The starting design was a 67-residue helical minibinder set against a DUF5067 domain-containing protein from Finegoldia.

Target sequence: MNKKLALFLLASLMLASCSNKEPKEITAKTDQTESAEISTNSENSGNDKINYFDKENNVVHFRTVNFKINDSKIMKEQYTNENLIKNDYEFENVSADDPVSAQDLVFDQQIEAFQENEKTQIPLDYYQSSDLKNSESGEIKVKKGSKIEGSLYFLLKNNEDYITLKFTGSTGEIGTLKINLK

Starting binder: QYLAKDIRKALERELGPRVAAIINLPQYRGGDPAAILEELREKAQPLPPEERAQAEEIFFRVVEENQ

In silico complex, binder last:
């Protein structure tokens, strides 16, 4: 049974030319790093203006958008009884000319969720349902200068390992947020 | 590009959030339709035959619409 999850991940990465994960997407992150555009401005452990995780306020400053995490809670999916991590957020399009959505950050691997322990890191699946409060707000395209509230949900793989949210910007990894399963 | 997302949305709209949650297609995956169909069929096994058939009809309709 687990071979299907591995096949899906492997097939998404390897087989379809349109899902060829666009070398540009990975290359763009590398290009920004290689061009040292952000790196030359990283006298602090990141640029205070962009590509920076403000841990004090739980605000991730991506290149054109801000993502603020207001709360994270474990809850049950009502039909399957599986555990979810619910992350309440504010999403702001600071400077992108095209409208963008919070789920674009997830689909572009700029926000990733994992369950981790000393030995393993297991990716978590983004989850959405019309019965989950604010789960569909992540689809709303937000115009430059505007802000929206929403919730990002991820399905847990087990009840033991802590959760890591990993944030990646144009310069590479910006930071992580650890969420304990209390 | 997000075929599994479109299928999940259609399942939820037409068969309800319970069926969509049971089948539980990952929304981030672009996709190989054959792999998605295999996962849908496997996860639909606990459903009554009528719902399994409806889920497959929805899959094929969404695939056709994305062409």
């Amino acid at each position: 049974m687990n071979k299907k999850l591995a096949l899906f991940l492997l097939a998404s990465l390897m087989l379809a030319s349109c899902s060829n994960k666009e070398p540009k997407e990975i290359t763009a992150k590398t290009d920004q790093t290689e061009s040292a555009e952000i790196s030359t401005n990283s006298e602090n452990s990141g640029n205070d203006k962009i590509n920076y995780f403000d841990k004090e306020n739980n605000v991730v400053h991506f290149r054109t958008v801000n993502f603020k995490i207001n709360d994270s809670k474990i809850m049950k999916e009502q039909y399957t009884n599986e555990n979810l991590i619910k992350n309440d957020y504010e999403f702001e399009n600071v400077s992108a000319d095209d409208p963008v959505s919070a789920q674009d950050l997830v689909f572009d691997q700029q926000i990733e969720a994992f369950q981790e322990n000393e030995k393993t890191q297991i990716p978590l699946d983004y989850y959405q349902s019309s019965d989950l409060k604010n789960s569909e707000s992540g689809e709303i395209k937000v115009k430059k200068g505007s802000k929206i509230e929403g919730s990002l949900y991820f399905l847990l793989k087990n009840n033991e390992d802590y959760i890591t949210l990993k944030f990646t910007g144009s310069t590479g990894e910006i930071g992580t947020l650890k969420i304990n399963l209390k | 590009q997000y075929l599994a997302k479109d299928i999940r949305k259609a399942l939820e709209r037409e068969l309800g959030p319970r069926v969509a949650a049971i089948i539980n297609l990952p929304q981030y995956r672009g996709g190989d339709p054959a792999a998605i169909l295999e996962e849908l069929r496997e996860k639909a096994q606990p459903l009554p035959p009528e719902e399994r058939a409806q889920a497959e009809e929805i899959f094929f309709r969404v695939v056709e619409e994305n062409q």

At the binder's N-terminus and along its first helix, Tyr2 and Lys5 rested on target Phe107, Lys5 and Lys9 paired with target glutamates, and Arg8 and Glu12 met the target loop spanning Tyr127 to Ser130. Pro17, Arg18 and Ala21, in the second helix, gathered around target Tyr79. Every structure and every gain, loss or tie described here was calculated, not measured.

## Variant 1: Gln27→Phe

Binder Gln27, in the loop after the second helix, only grazed target Phe107, Tyr126 and Gln128. With phenylalanine there, computed binding went up sharply, and this became the current lead. The binder shifted, Phe27 settled against Tyr126 and Gln128, and binder Lys9 gained a hydrogen bond to Gln128. A broad hydrophobic ring probably covered this partly aromatic patch better than a flexible amide.

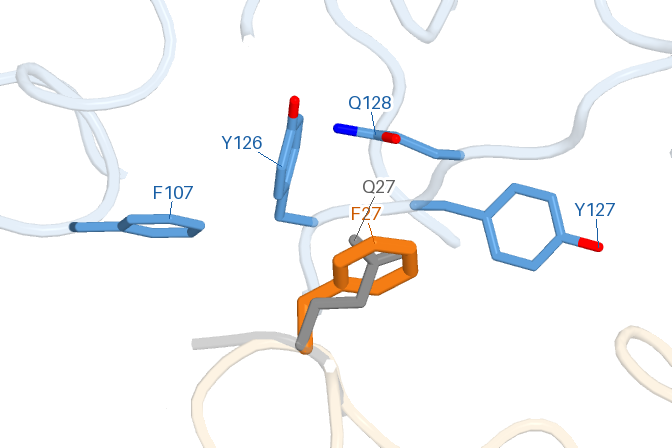
Gln27→Phe near target Phe107, Tyr126 and Gln128, with the old side chain gray, the new one orange and target residues blue. Each close-up shows one of several predicted models, with close polar atoms joined by dashes; some don't hold up in repeat predictions, and the text doesn't count them.

## Variant 2: Phe27→Ser

Serine replaced the ring lying against target Tyr126 and Gln128. The modelled interaction got weaker. In a shifted pose, Ser27 touched target Phe107 instead, and binder Lys9 lost its bond to Gln128. New contacts elsewhere apparently could not repay the lost nonpolar surface, so Phe27 stayed.

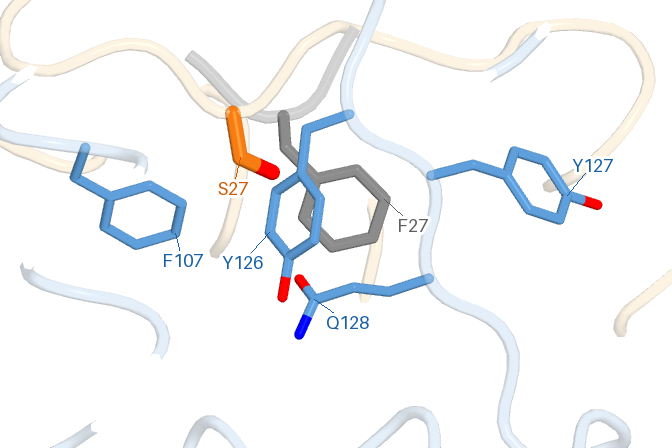
Phe27→Ser beside target Phe107, Tyr126 and Gln128.

## Variant 3: Tyr28→Arg

The neighboring binder loop residue, Tyr28, contacted target Phe107 and Tyr126 and hydrogen-bonded to the Leu124 backbone. Arginine left computed binding essentially unchanged and was not kept. Arg28 found no lasting partner, but binder Arg29 formed a salt bridge with target Asp108, which may have offset the loss.

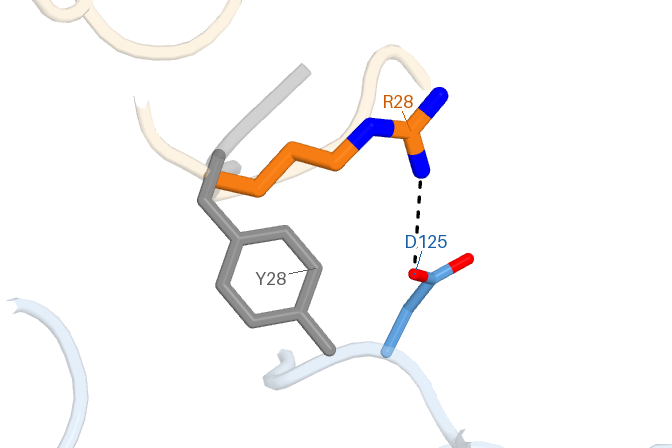
Tyr28→Arg with target Asp125.

## Variant 4: Lys5→Phe, Glu12→Asp, Ile22→Phe

In the current lead, Lys5 leaned on target Phe107, and Ile22 brushed Thr80. Glu12 touched target Ser129 and bonded to the Ser130 backbone, close to the like-charged Glu136. The variant ranked higher and became the lead.

Phe5 reached across Phe107, Tyr126 and Gln128, while Phe22 lay against Tyr79 and Thr80. The shorter Asp12 bonded to both the backbone and side chain of Ser130 without crowding Glu136. Added burial and reduced repulsion were both plausible causes, but their shares could not be separated.

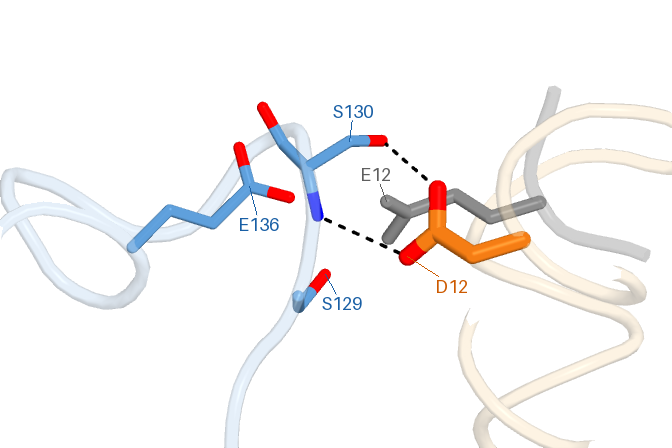
Glu12→Asp beside target Ser129, Ser130 and Glu136.

## Variant 5: Arg8→Phe, Asp12→Asn, Phe27→Ile

Arg8 was now bonded to the backbone of target Tyr126, and Asp12 to Ser130. Phe27 touched target Val106, Phe107, Asp125 and Tyr126. The calculation showed no clear preference, and the lead stood. Phe8 traded the hydrogen bond for contact with Tyr127 and Gln128, Asn12 kept the Ser130 bonds, and Ile27 retained Phe107 and Tyr126. Either each exchange was tolerated or their effects cancelled.

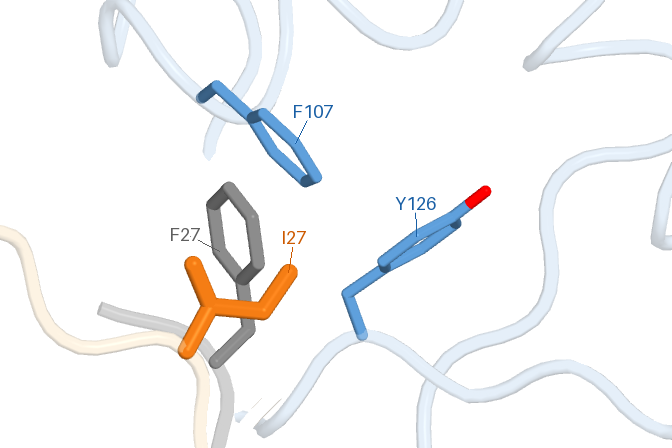
Phe27→Ile near target Phe107 and Tyr126.

## Variant 6: Phe5→Tyr, Asn24→His, Phe27→Val

Phe5 and Phe27 both contacted target Phe107 and Tyr126, while the binder's loop residue Asn24 only skimmed Glu82, Tyr127 and Leu155. The modelled interaction got stronger, and all three substitutions entered the lead.

Tyr5 kept a ring on Phe107 and added hydrogen bonds to target Gln103, Gln128 and Glu139. His24 nestled against Tyr127 and Leu155, Val27 touched only Phe107, and binder Pro26 met target Asp125. Tyrosine's hydroxyl seemed well suited to the polar rim around Phe107, although this variant did not isolate its contribution.

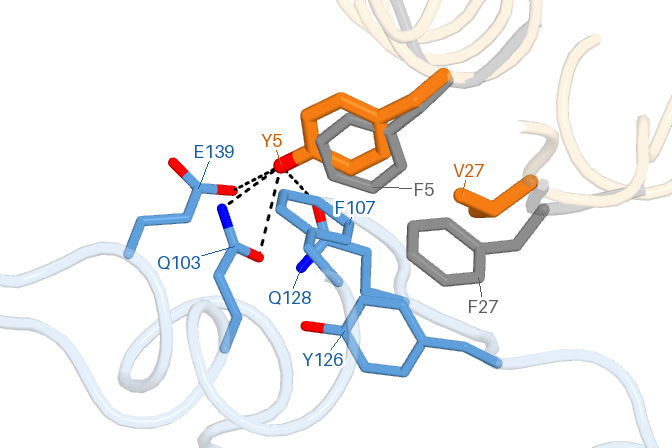
Phe5→Tyr and Phe27→Val among target Gln103, Phe107, Tyr126, Gln128 and Glu139.

## Variant 7: Tyr5→Leu, Asp12→Asn, Pro17→Ala

These substitutions involved Tyr5 with its polar network, Asp12 at target Ser130, and Pro17 against target Tyr79 and Asp131. Computed binding went down, and none was retained. As the binder shifted, Leu5 held only Phe107, Asn12 lost the backbone bond to Ser130, and Ala17 kept proline's partners. Leucine's inability to form side-chain hydrogen bonds was one likely cost.

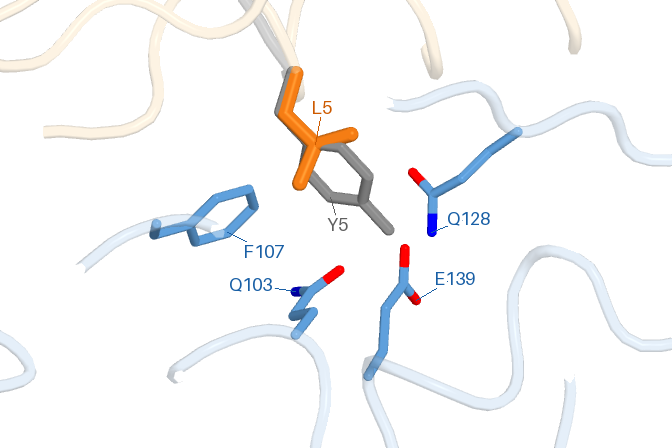
Tyr5→Leu near target Gln103, Phe107, Gln128 and Glu139.

## Variant 8: Pro26→Tyr

Binder Pro26 sat against target Asp125. Tyrosine was strongly disfavored by the calculation and was dropped. The binder adopted a different pose, in which Tyr26 had no stable target contact. Proline restricts backbone rotation, so it may have shaped the loop presenting His24 and Val27; alternatively, tyrosine may simply not have fitted.

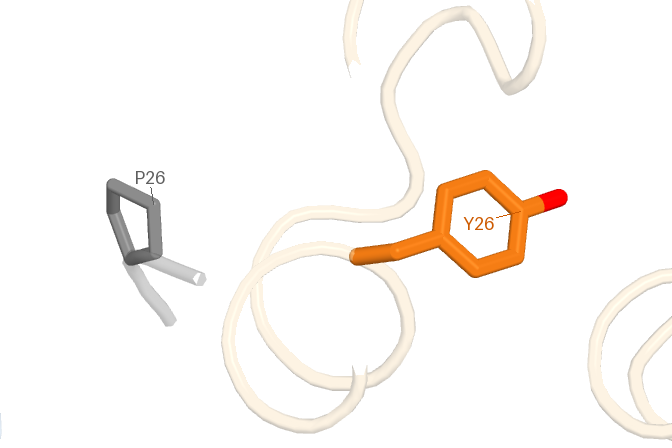
Pro26→Tyr, with no target residue near enough to draw.

## Variant 9: Val27→Gln, Tyr28→Arg, Leu37→Trp

Val27 touched target Phe107, whereas Tyr28 by now had no persistent target contact, nor did Leu37 in the third helix. The variant ranked lower than the lead. Gln27 lay against Tyr126, Arg28 and Trp37 stayed unengaged, and in the shifted pose binder Tyr5 lost its hold on Gln128. The result was consistent with a nonpolar preference at position 27, though the other substitutions could have disturbed the binder itself.

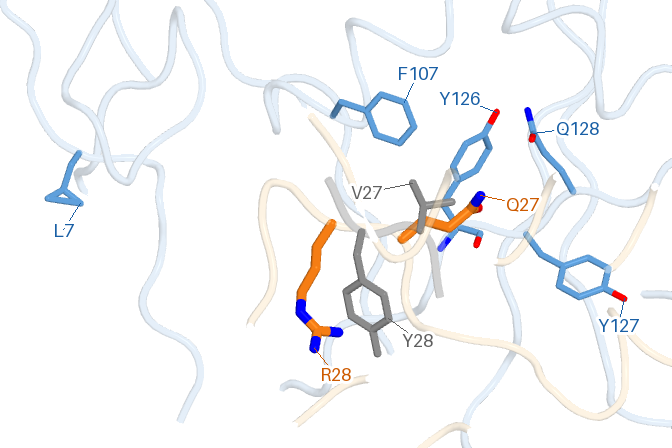
Val27→Gln and Tyr28→Arg near target Phe107, Tyr126, Tyr127 and Gln128.

## Variant 10: His24→Arg, Tyr28→Arg, Ala35→Asp

Of these binder residues, only His24 engaged the target, at Tyr127 and Leu155. The modelled interaction weakened, leaving the lead in place. Arg24 kept Leu155 and formed a salt bridge with target Glu82 but left Tyr127. Arg28 grazed Pro123 and Asp125, and Asp35 made no steady contact. An exposed salt bridge competes with water and may have been a poor exchange for contact between rings.

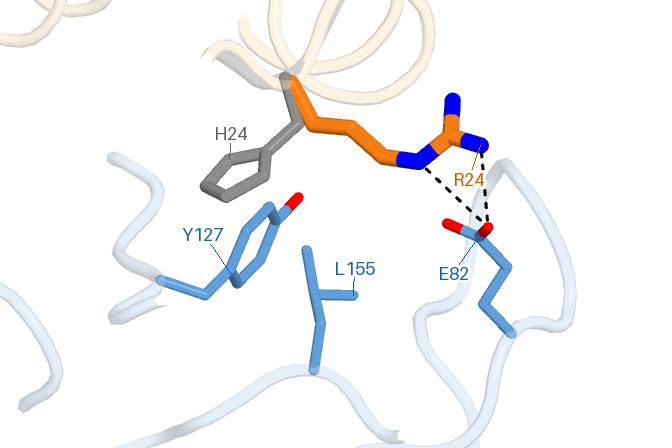
His24→Arg beside target Glu82, Tyr127 and Leu155.

## Variant 11: Tyr5→Val, Lys9→Tyr, Ala21→Tyr

Tyr5 and Lys9 both bonded to target Gln128 and Glu139, Lys9 also paired with Glu136, and Ala21 rested on Tyr79. Computed binding fell steeply, and the variant was discarded. Val5 retained only Phe107, and Tyr9 bonded to Gln103 but could not replace the salt bridges. Tyr21 spread over target Glu77, Tyr79, Thr80 and Tyr127 as the binder shifted. Lost polar pairing and crowding by the new ring could both have contributed.

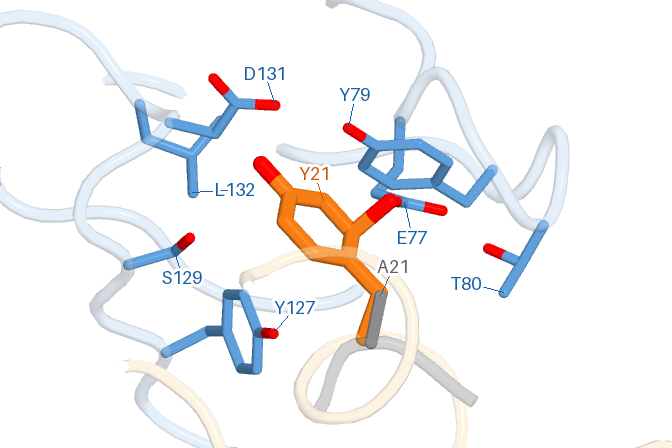
Ala21→Tyr among target Glu77, Tyr79, Thr80 and Tyr127.

## Variant 12: Lys9→Arg, Ala21→Leu, Val27→Phe

Lys9 linked target Gln128, Glu136 and Glu139, Ala21 met Tyr79, and Val27 met Phe107. This combination ranked far below the lead. Arg9 preserved the salt bridges but not the Gln128 hydrogen bond, Leu21 touched Glu77 and Tyr127 instead of Tyr79, and Phe27 reached Val106, Phe107 and Tyr126. The binder moved, pulling its Phe22 and Pro26 off their partners. Since Phe27 had suited earlier leads, bulk at position 21 was a reasonable suspect, though unproven.

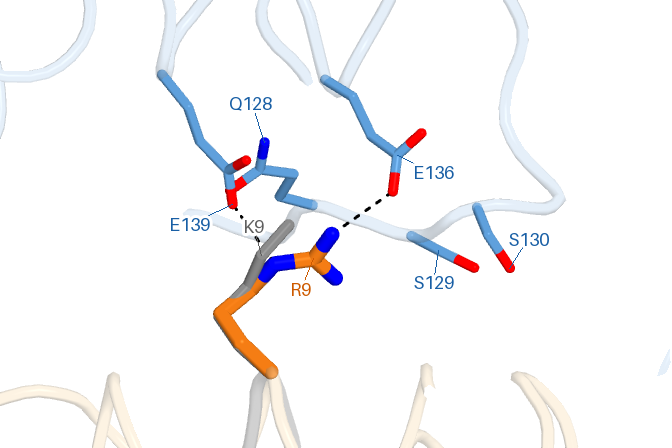
Lys9→Arg near target Gln128, Glu136 and Glu139.

## Variant 13: Arg8→Ile

Binder Arg8 donated a hydrogen bond to the backbone of target Tyr126. Isoleucine was expected neither to help nor to hurt, so arginine remained. Ile8 made no lasting contact, but the pose adjusted and binder His24 bonded to that backbone instead, perhaps compensating.

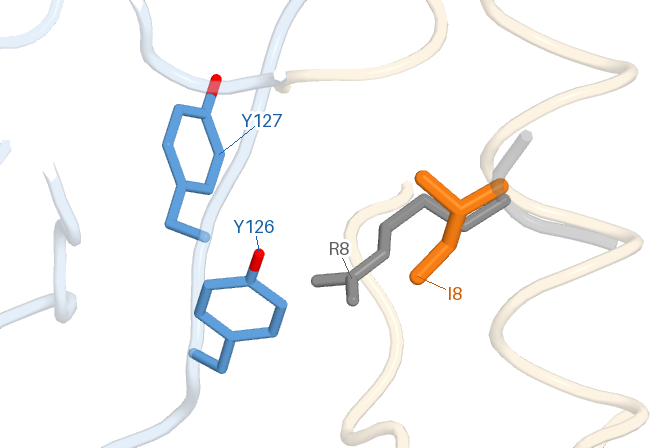
Arg8→Ile beside target Tyr126 and Tyr127.

## Variant 14: Tyr2→Phe, Pro17→Met, Pro26→Tyr

Tyr2 touched target Phe107 and bonded to its backbone, Pro17 met Tyr79 and Asp131, and Pro26 met Asp125. The calculation heavily disfavored this variant, and the lead held. The binder could not be placed reliably, so no new contacts could be read. Pro26→Tyr had been very costly alone and might have accounted for the result.

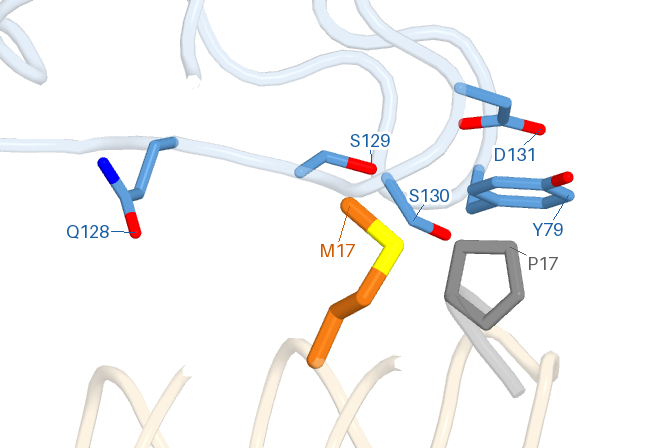
Pro17→Met, laid onto the current lead's pose, near target Tyr79, Ser130 and Asp131.

## Variant 15: Tyr5→Met, Ala21→Val, Phe22→Tyr

Tyr5 joined target Phe107 to its polar neighbors, while Ala21 and Phe22 touched Tyr79 and Thr80, respectively. The modelled interaction got much weaker, and the substitutions were rejected. In a shifted pose, Met5 contacted only Phe107, Val21 met Glu77, Tyr79 and Tyr127, and Tyr22 stayed on Thr80. Again, losing the hydroxyl at position 5 and enlarging position 21 were likely, but inseparable, causes.

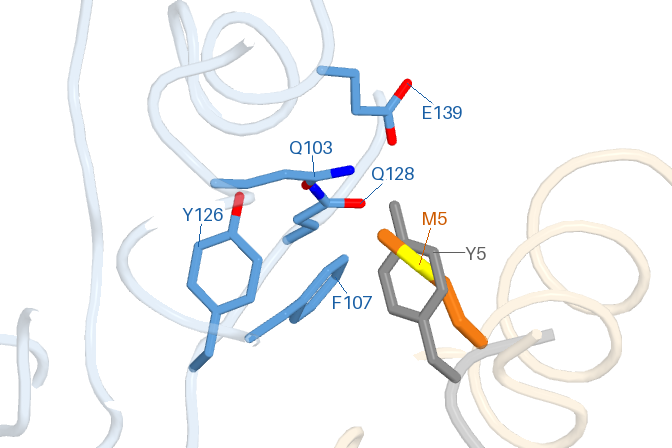
Tyr5→Met among target Gln103, Phe107, Gln128 and Glu139.

## Variant 16: Glu38→Asn

Glu38, in the binder's third helix, had no regular contact with the target. Computed binding stayed about level, and the lead was unchanged. Asn38 was equally unengaged, which probably explained the tie, although binder Phe22 regained contact with target Tyr79.

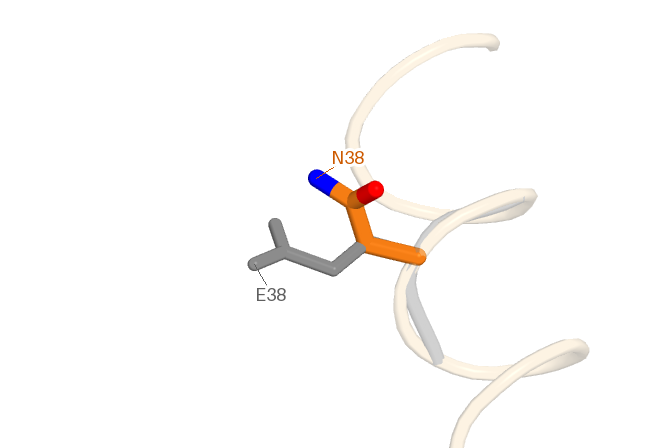
Glu38→Asn, with no target residue close enough to show.

## The final design and the target's preferences

Variant 6 was the best overall. It carried Lys5→Tyr, Glu12→Asp, Ile22→Phe, Asn24→His and Gln27→Val, had a confidently predicted interface, and ranked far above the starting design.

Final binder: QYLAYDIRKALDRELGPRVAAFIHLPVYRGGDPAAILEELREKAQPLPPEERAQAEEIFFRVVEENQ

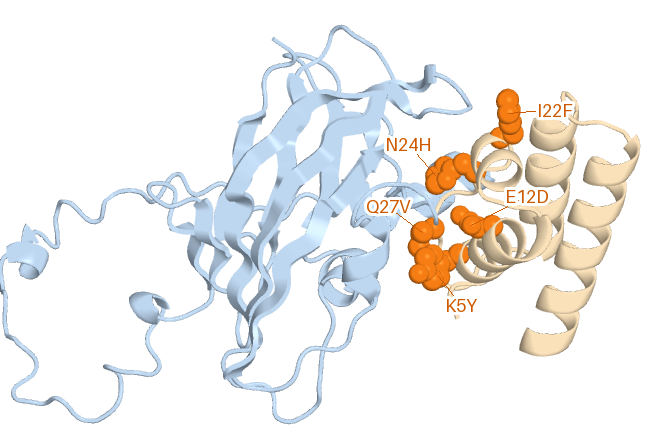
The final complex, with the target pale blue, the binder pale orange and side chains that differ from the start as orange spheres.

The predictions favored covering target Phe107 with binder Tyr2, Tyr5 and a hydrophobic residue at position 27, where phenylalanine, isoleucine and valine each served in some setting. At position 5 they favored a ring whose hydroxyl could reach target Gln103, Gln128 and Glu139. Lys9 supplied positive charge for target Glu136 and Glu139, and the short Asp12 bonded to Ser130. Farther along, the favored design placed Pro17, Arg18 and a small Ala21 around target Tyr79, Phe22 on Thr80, and His24 against Tyr127 and Leu155, with Pro26 preserved in the loop. Binder positions 8, 28 and 38 each tolerated a single substitution.

The clearest things to avoid, each predicted to hurt alone, were tyrosine in place of Pro26 and serine in place of Phe27. Aliphatic residues at position 5, replacements for Lys9 and anything larger than alanine at position 21 were also disfavored by the calculation, but only in combinations, so those warnings were less certain.